# Side-chain preferences of a minibinder against a peptidylprolyl isomerase

A phenylalanine on a proline-rich loop marks the binding site of the target, a peptidylprolyl isomerase from Dikarya. Hydrophobic and charged neighbours complete the surface, which a 72-residue minibinder meets with two helices and a loop.

Target sequence: MLVQGVTVDIFEHGDREHYPKKNDIIVIHYDGFLLDPTQPDSKGSKVDSSHDRNEPFRTPICVGKVIKGWDEGIPQLSKGSKARLTITPDYGYGSRGFPPVIPPNASLIFDVELLDIK

Starting binder: QNPSDYELLDEGELTFLQNTYKSAERVLSKGLAKSDSEREKYKRWYEATKQILEDHYKALAKAEGEGEGGGQ

Here is the predicted structure of the unmutated complex.
């Protein structure tokens, strides 16, 4: 079985020099959606956004502080990148989900902008 | 993740729910919803995330008190 829990599509490459490493603090803007193949860009309902909080999200990376799709996808981005992460349920919120926000077995789309690495 | 720890959240799940709760709380408390429909969505999100987080902290307290019978 081919297990690929996250696919990364880079729209704008960043500096191609500085990539997040384990325990780095990333500073990132994101919009998260349920994956819906019937919608443009497969973006279904929005389920989370750092823009709704009017501030970038800051988190250590590669240490389990975020979903596995982020821990494996975000390190593929250099500082300044804009990308789309497509995440399987196993790398997201699994068969449990968090209704009504995240249904069970939801695949996710995250559009992200990696602003800084600290 | 064990079935007996159904309500325990891992750190990534906890982070997401705390962020969603904070976003919903902010939108509701500052009157930022742009329609009645949007406000009702954030109310549902706020209530759901609050309940999930409460369940997590109850489960965490139970797991940390393993073997003590409820008193600490």
């Amino acid at each position: 079985m081919l297990v690929q829990g996250v696919t990364v599509d880079i729209f704008e490459h960043g500096d191609r020099e500085h990539y997040p490493k384990k325990n780095d603090i990333i500073v990132i803007h994101y919009d998260g959606f349920l994956l819906d193949p019937t919608q443009p860009d497969s973006k279904g309902s929005k389920v989370d956004s750092s823009h709704d909080r009017n501030e970038p999200f800051r988190t250590p990376i590669c240490v389990g502080k975020v979903i596995k799709g982020w821990d494996e996808g975000i390190p593929q981005l250099s500082k300044g990148s804009k990308a789309r992460l497509t995440i399987t349920p196993d790398y997201g919120y699994g068969s449990r989900g968090f209704p009504p926000v995240i249904p069970p077995n939801a695949s996710l789309i995250f559009d992200v902008e990696l602003l800084d690495i600290k | 993740q064990n079935p007996s720890d159904y309500e325990l959240l891992d750190e990534g799940e906890l982070t997401f729910l705390q962020n969603t709760y904070k976003s919903a709380e902010r939108v509701l408390s500052k009157g930022l919803a742009k329609s009645d429909s949007e406000r009702e969505k954030y109310k549902r999100w706020y209530e759901a995330t609050k309940q999930i987080l409460e369940d997590h902290y109850k489960a965490l307290a139970k797991a940390e008190g393993e073997g003590e019978g409820g008193g600490q």

Every structure here is predicted, and every binding outcome is inferred from those predictions without measurement.

That phenylalanine, target F98, initially touches binder L9, E13, L17 and I52. In helix 1, binder F16 lies against target D48, Y93, V101 and I102, while binder N19, K22, S23 and R26 gather around target R53. Each trial is compared with the reference, the best design up to that point. Residues belong to the binder unless assigned to the target.

## 1. K22→R

With K22→R, predicted binding is unchanged. The helix 1 lysine rests against target R53, whereas arginine finds no lasting partner, suggesting that this contact between like charges contributes little. The starting design remains the reference.

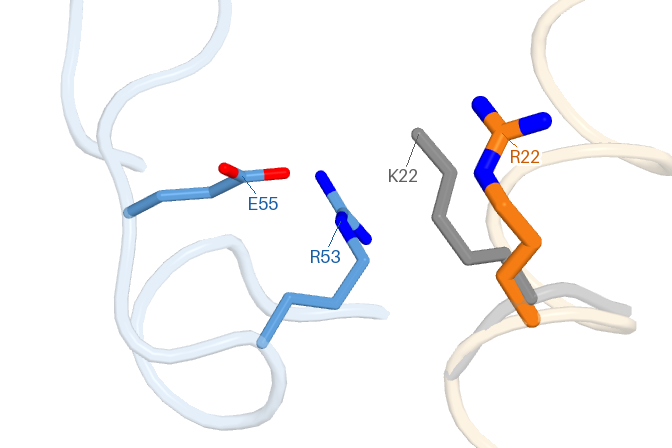
K22→R beside target R53 and E55, with the old side chain gray, the new one orange and target residues blue. Each close-up shows one of several predicted models, with close polar atoms joined by dashes; the text goes by what most predictions agree on, which may be fewer bonds.

## 2. N19→E

N19→E is predicted to be tolerated and is not retained. Glutamate preserves the packing against target R53 and F57 and adds a salt bridge to the arginine. W45 gains target K46, while K22 leaves target R53. The cost of desolvating a carboxylate may offset the new bridge.

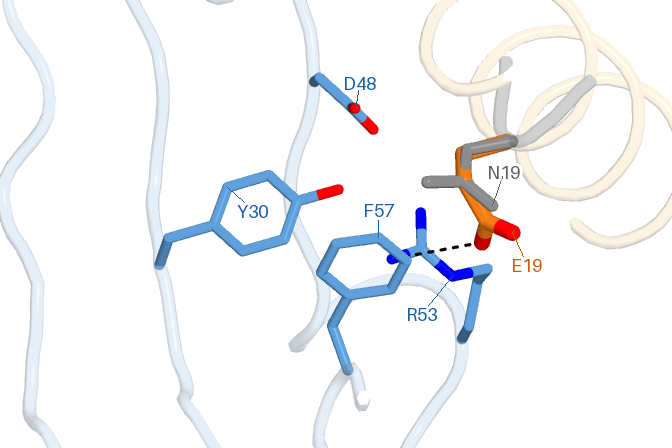
N19→E among target Y30, D48, R53 and F57.

## 3. D10→K

D10→K is predicted to be harmless, and the reference stands. Neither side chain at this loop position engages the target steadily, which probably explains why reversing the charge matters little, although F16 loses contact with target D48.

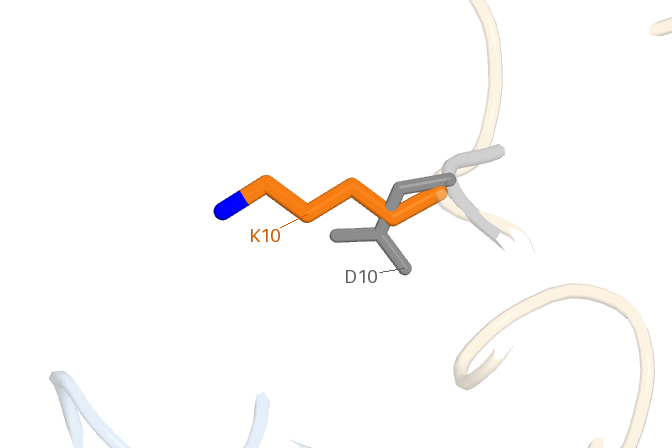
D10→K, with no target residue near enough to draw.

## 4. E11→D

E11→D leaves predicted binding unchanged and is set aside. At the start of helix 1, the shorter acid still touches target K65 but loses the salt bridge, and K22 parts from target R53. The ion pair appears dispensable.

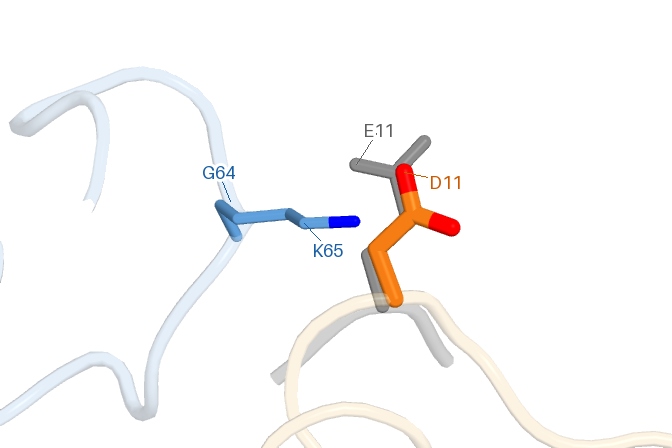
E11→D next to target G64 and K65.

## 5. G12→A + V27→I

G12→A + V27→I is predicted to boost binding, and both helix 1 substitutions enter the reference. Alanine keeps the backbone hydrogen bond to target G64 and adds packing against target V66 and I67. Isoleucine rests on target D52, which valine only grazes.

E13 loses target Y93, and Y42 its hydrogen bond to target D52. Closer packing and alanine's helix propensity plausibly outweigh these losses, though neither substitution is tested alone.

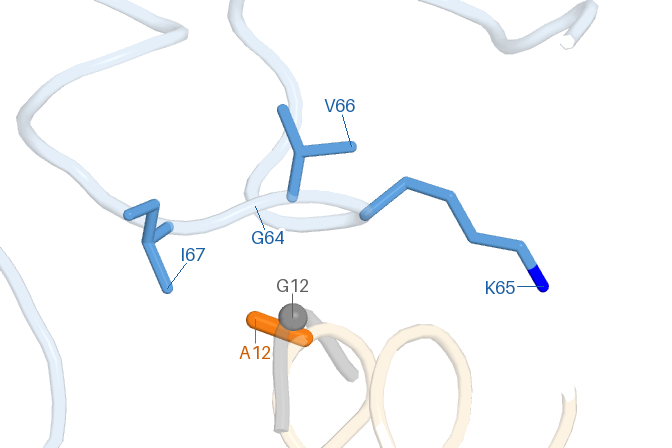
G12→A beside target G64, K65, V66 and I67.

## 6. A12→G + F16→H + L17→R

Predicted binding is greatly reduced by A12→G + F16→H + L17→R, which is discarded. In the reference, A12 covers target V66 and I67, F16 sits among target D48, Y93, F98, V101 and I102, and L17 meets target F98. The variant cannot be placed reliably, so its contacts are unknown. Removing so much nonpolar surface from helix 1 is a likely cause.

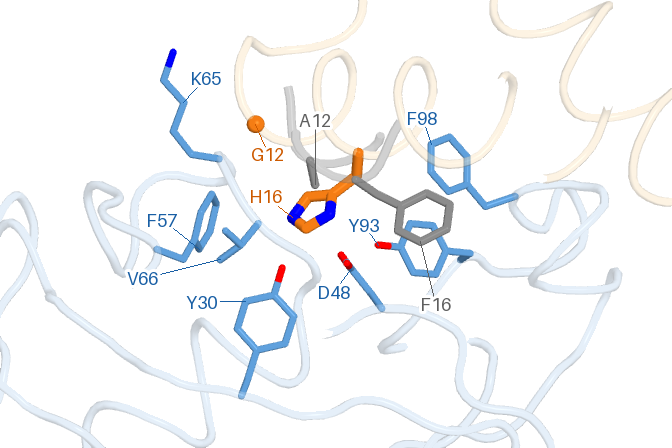
F16→H and A12→G with target residues including F57, V66, Y93 and F98.

## 7. N2→S + R44→M

N2→S + R44→M is predicted to be tolerated, leaving the reference as it is. Loop position 2 has no stable target contact in either form. In helix 2, methionine settles on target P100, which arginine only brushes, and D5 gains a backbone hydrogen bond to target R96. These additions seem too peripheral to matter.

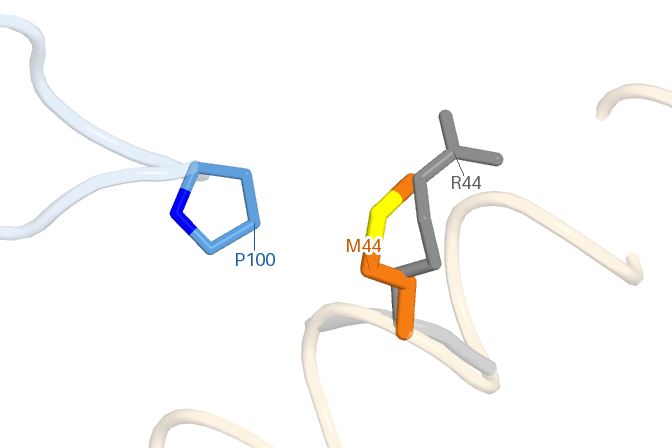
R44→M beside target P100.

## 8. L9→F + E13→H

L9→F + E13→H is predicted to diminish binding and is dropped. Loop residue 9 exchanges packing on target F98 for a glancing contact with target R96. In helix 1, histidine gives up glutamate's salt bridge to target R96 and most of its contact with target F98. A looser hold on this target loop may be responsible, despite a new hydrogen bond from N19 to target Y30.

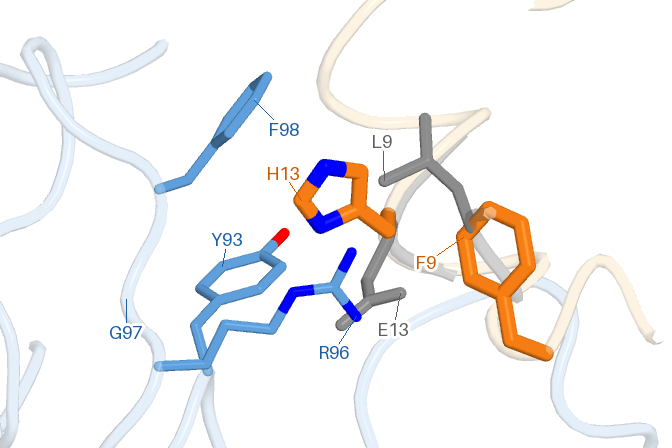
E13→H and L9→F near target Y93, R96, G97 and F98.

## 9. L9→K + L17→P

L9→K + L17→P is predicted to be harmful, so the reference holds. Lysine leaves target F98 and skims the like-charged target R96. Proline still meets target F98 but, lacking an amide hydrogen, may distort helix 1. That would fit the loss of A12 from target I67 and of T20 from target V101, although the two effects are not separated.

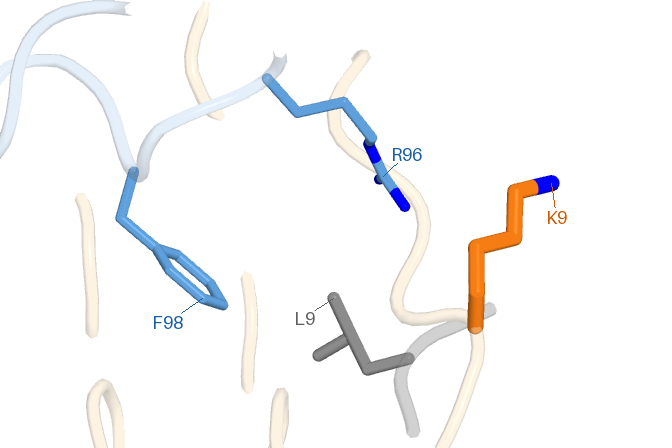
L9→K near target R96 and F98.

## 10. L9→V + A12→R + R44→N

With L9→V + A12→R + R44→N, predicted binding is reduced, and none is kept. Valine loses target F98, while position 44 and A48 both withdraw from target P100. Arginine retains target V66 and I67 but replaces the hydrogen bond to target G64 with one to the backbone of target G92. Bulk at position 12 and thinner packing elsewhere may both contribute.

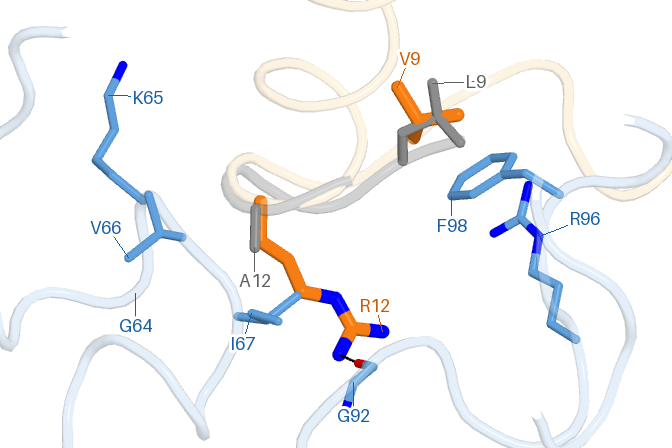
A12→R and L9→V with target residues including V66, I67, G92 and F98.

## 11. T20→V

T20→V is predicted to be advantageous and joins the reference. This helix 1 position keeps target V101 and adds target D48. N19 gains a hydrogen bond to target Y30, while E11 loses its bridge to target K65. Valine replaces a hydroxyl with a methyl at nearly constant size, suggesting that the spot prefers a compact nonpolar group.

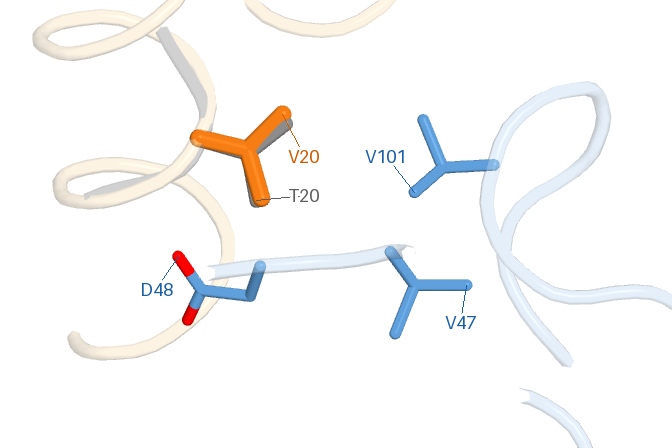
T20→V beside target V47, D48 and V101.

## 12. N19→W + W45→V

N19→W + W45→V is predicted to be severely damaging and is rejected. W19 keeps a hydrogen bond to target Y30 and spreads over target R53, E55 and F57, but loses the backbone bond to the arginine. In helix 2, valine surrenders most of tryptophan's contact with target V47 and V101. A12, F16 and V20 each lose a contact too, so the large ring at 19 may unseat helix 1.

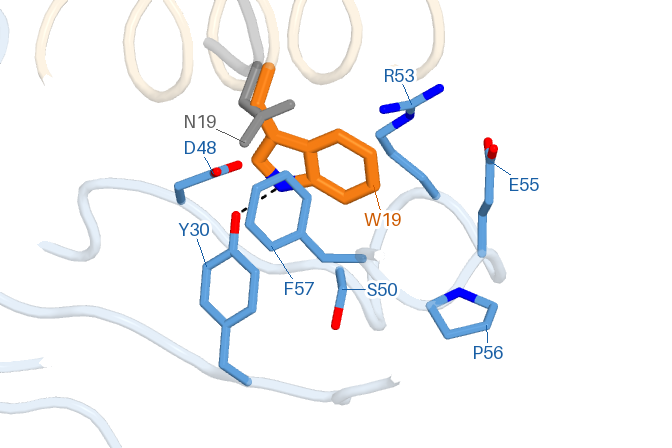
N19→W among target residues including Y30, R53, E55 and F57.

## 13. A12→F + V20→L

A12→F + V20→L is predicted to diminish binding and is not adopted. Phenylalanine reaches target Y93 but forfeits the hydrogen bond to target G64, and leucine loses target D48. A48 and I52 also separate from target P100 and F98, respectively, as though the larger side chains prop the binder away.

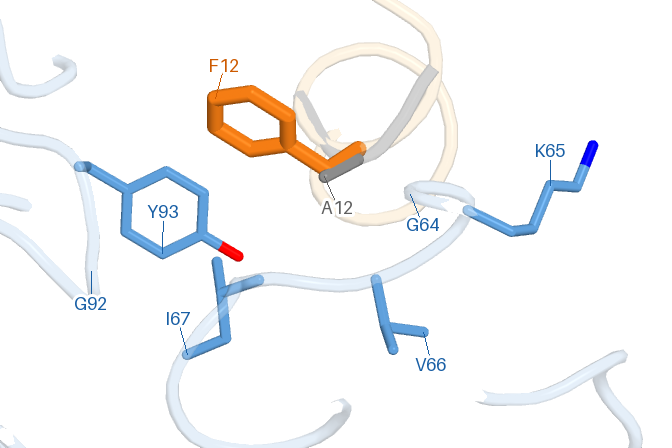
A12→F near target residues including G64, V66, I67 and Y93.

## 14. D5→Q + L8→M + K22→R

Predicted binding is unchanged after D5→Q + L8→M + K22→R, as is the reference. In the loop, Q5 gains a backbone hydrogen bond to target R96, which residue 8 only grazes in either form. R22 loses lysine's salt bridge to target E55 and scarcely reaches target R53. These changes may be minor or may cancel.

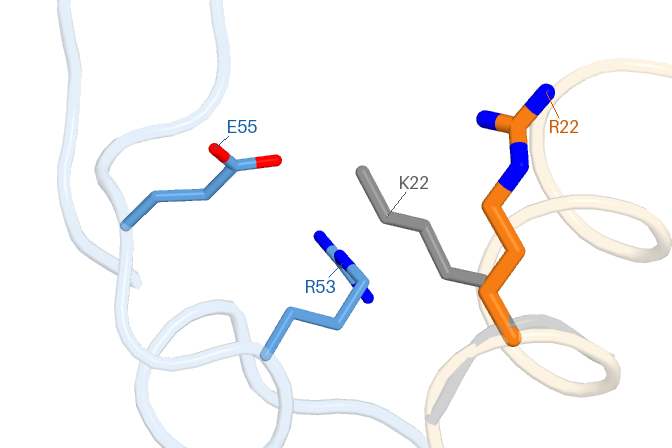
K22→R beside target R53 and E55.

## 15. F16→W + I27→L

F16→W + I27→L is predicted to diminish binding sharply and is discarded. Tryptophan keeps all of phenylalanine's partners and adds target D48, while leucine, like isoleucine, touches target D52. These contacts alone do not explain the drop. However, N19 loses its bond to target Y30 and V20 leaves target V101, hinting that the larger ring displaces its neighbours.

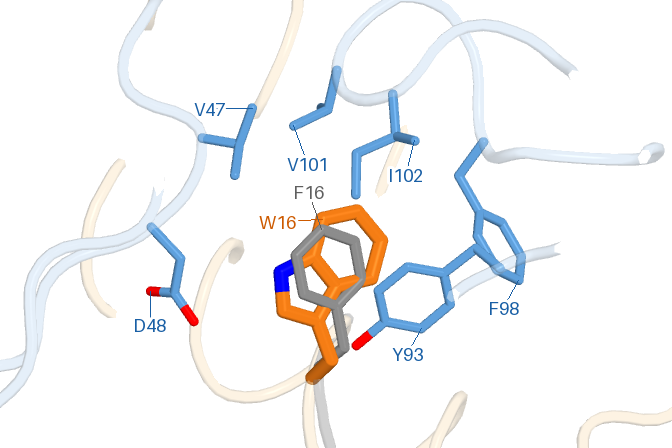
F16→W among target V47, D48, Y93, F98, V101 and I102.

## 16. K22→V

K22→V is predicted to be harmless, though the reference keeps lysine. Valine still lies against target R53 but cannot pair with target E55, and N19 loses its hydrogen bond to target Y30. Neither polar interaction appears essential.

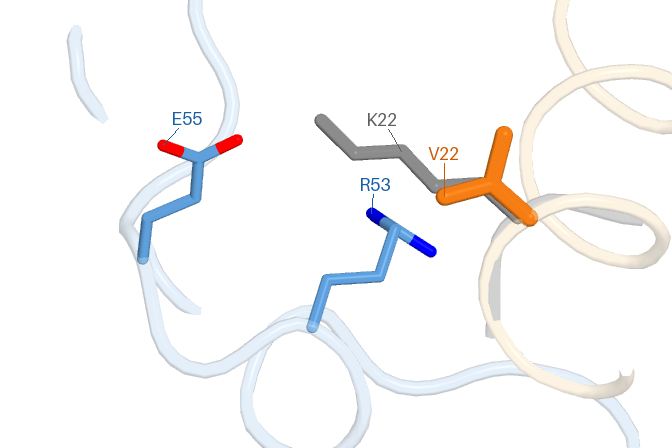
K22→V next to target R53 and E55.

## 17. L9→P

L9→P leaves predicted binding unchanged and is not carried forward. Proline only brushes target R96 and F98, I52 loses target F98, and E11 regains its bridge to target K65. Leucine's packing thus seems optional, which points toward the accompanying substitutions in trials 8 to 10 without proving them responsible.

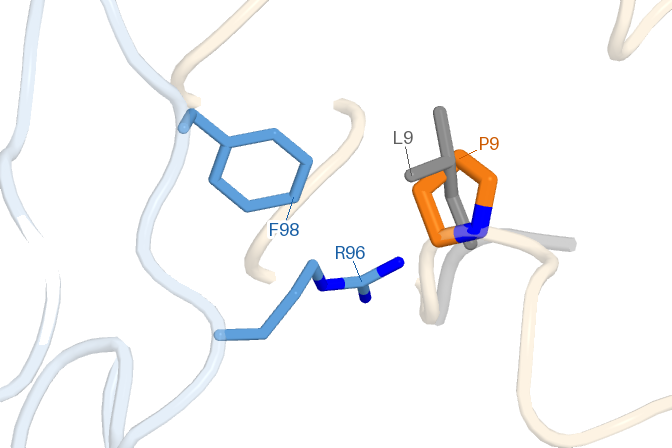
L9→P near target R96 and F98.

## 18. E11→D + L17→G + W45→I

Predicted binding is improved by E11→D + L17→G + W45→I, which becomes the reference. Aspartate stays against target K65, glycine nearly abandons target F98, and isoleucine keeps target V101 but not V47. L9 and V20 also lose packing, and A12 its hydrogen bond to target G64. These losses do not explain the gain, which cannot be assigned to any one substitution.

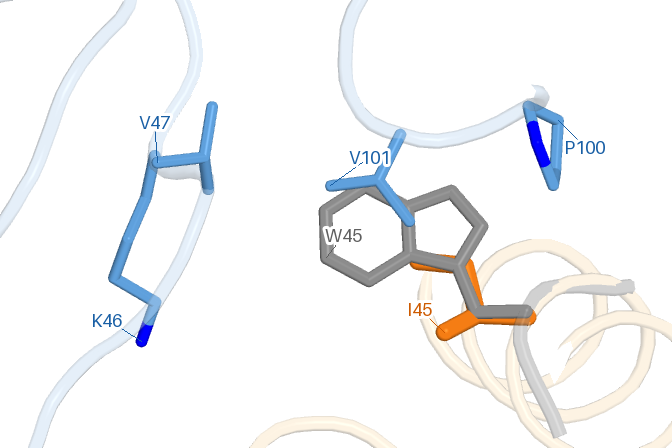
W45→I beside target K46, V47, P100 and V101.

## What the target wants from a binder

The best design overall comes from trial 18. It carries E11→D + G12→A + L17→G + T20→V + V27→I + W45→I, has a confidently modelled interface, and is predicted to bind far better than the start.

Final binder: QNPSDYELLDDAELTFGQNVYKSAERILSKGLAKSDSEREKYKRIYEATKQILEDHYKALAKAEGEGEGGGQ

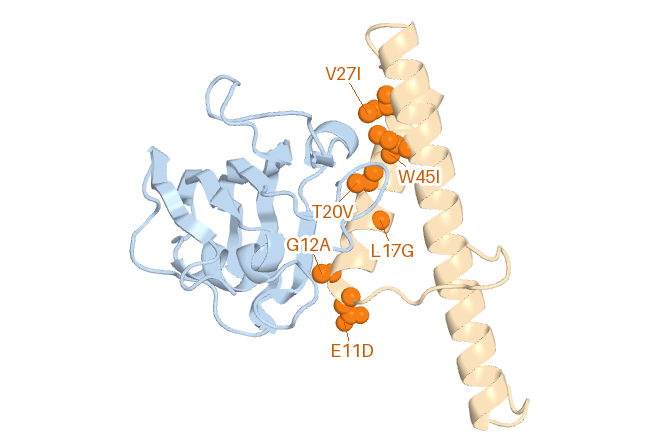
The final complex, with the target pale blue, the binder pale orange and side chains that differ from the start as orange spheres.

The predictions favor a closely fitted nonpolar face on helix 1. Phenylalanine at 16 sits among target Y93, F98, V101 and I102, flanked by alanine at 12 against target V66 and I67, and valine at 20 against target D48. Isoleucine at 27 extends this face to target D52. From helix 2, aliphatic I45, A48 and I52 cover target V101, P100 and F98, respectively.

Around this core, the favored design pairs glutamate at 13 with target R96 and places a modest polar residue at 19 against target R53 and F57. T15, S23 and R26 supply hydrogen bonds but are never varied. Positions 10, 11 and 22 accept the changes tried, and leucine is not required at 9 or 17.

The predictions disfavor variants with bulky residues at 12, histidine at 13, histidine or tryptophan at 16, proline or arginine at 17, tryptophan at 19 or leucine at 20. Each is tested only in combination, so the individual warnings remain tentative. Together they suggest that side chains sized to the site serve predicted binding better than larger ones that touch more of it.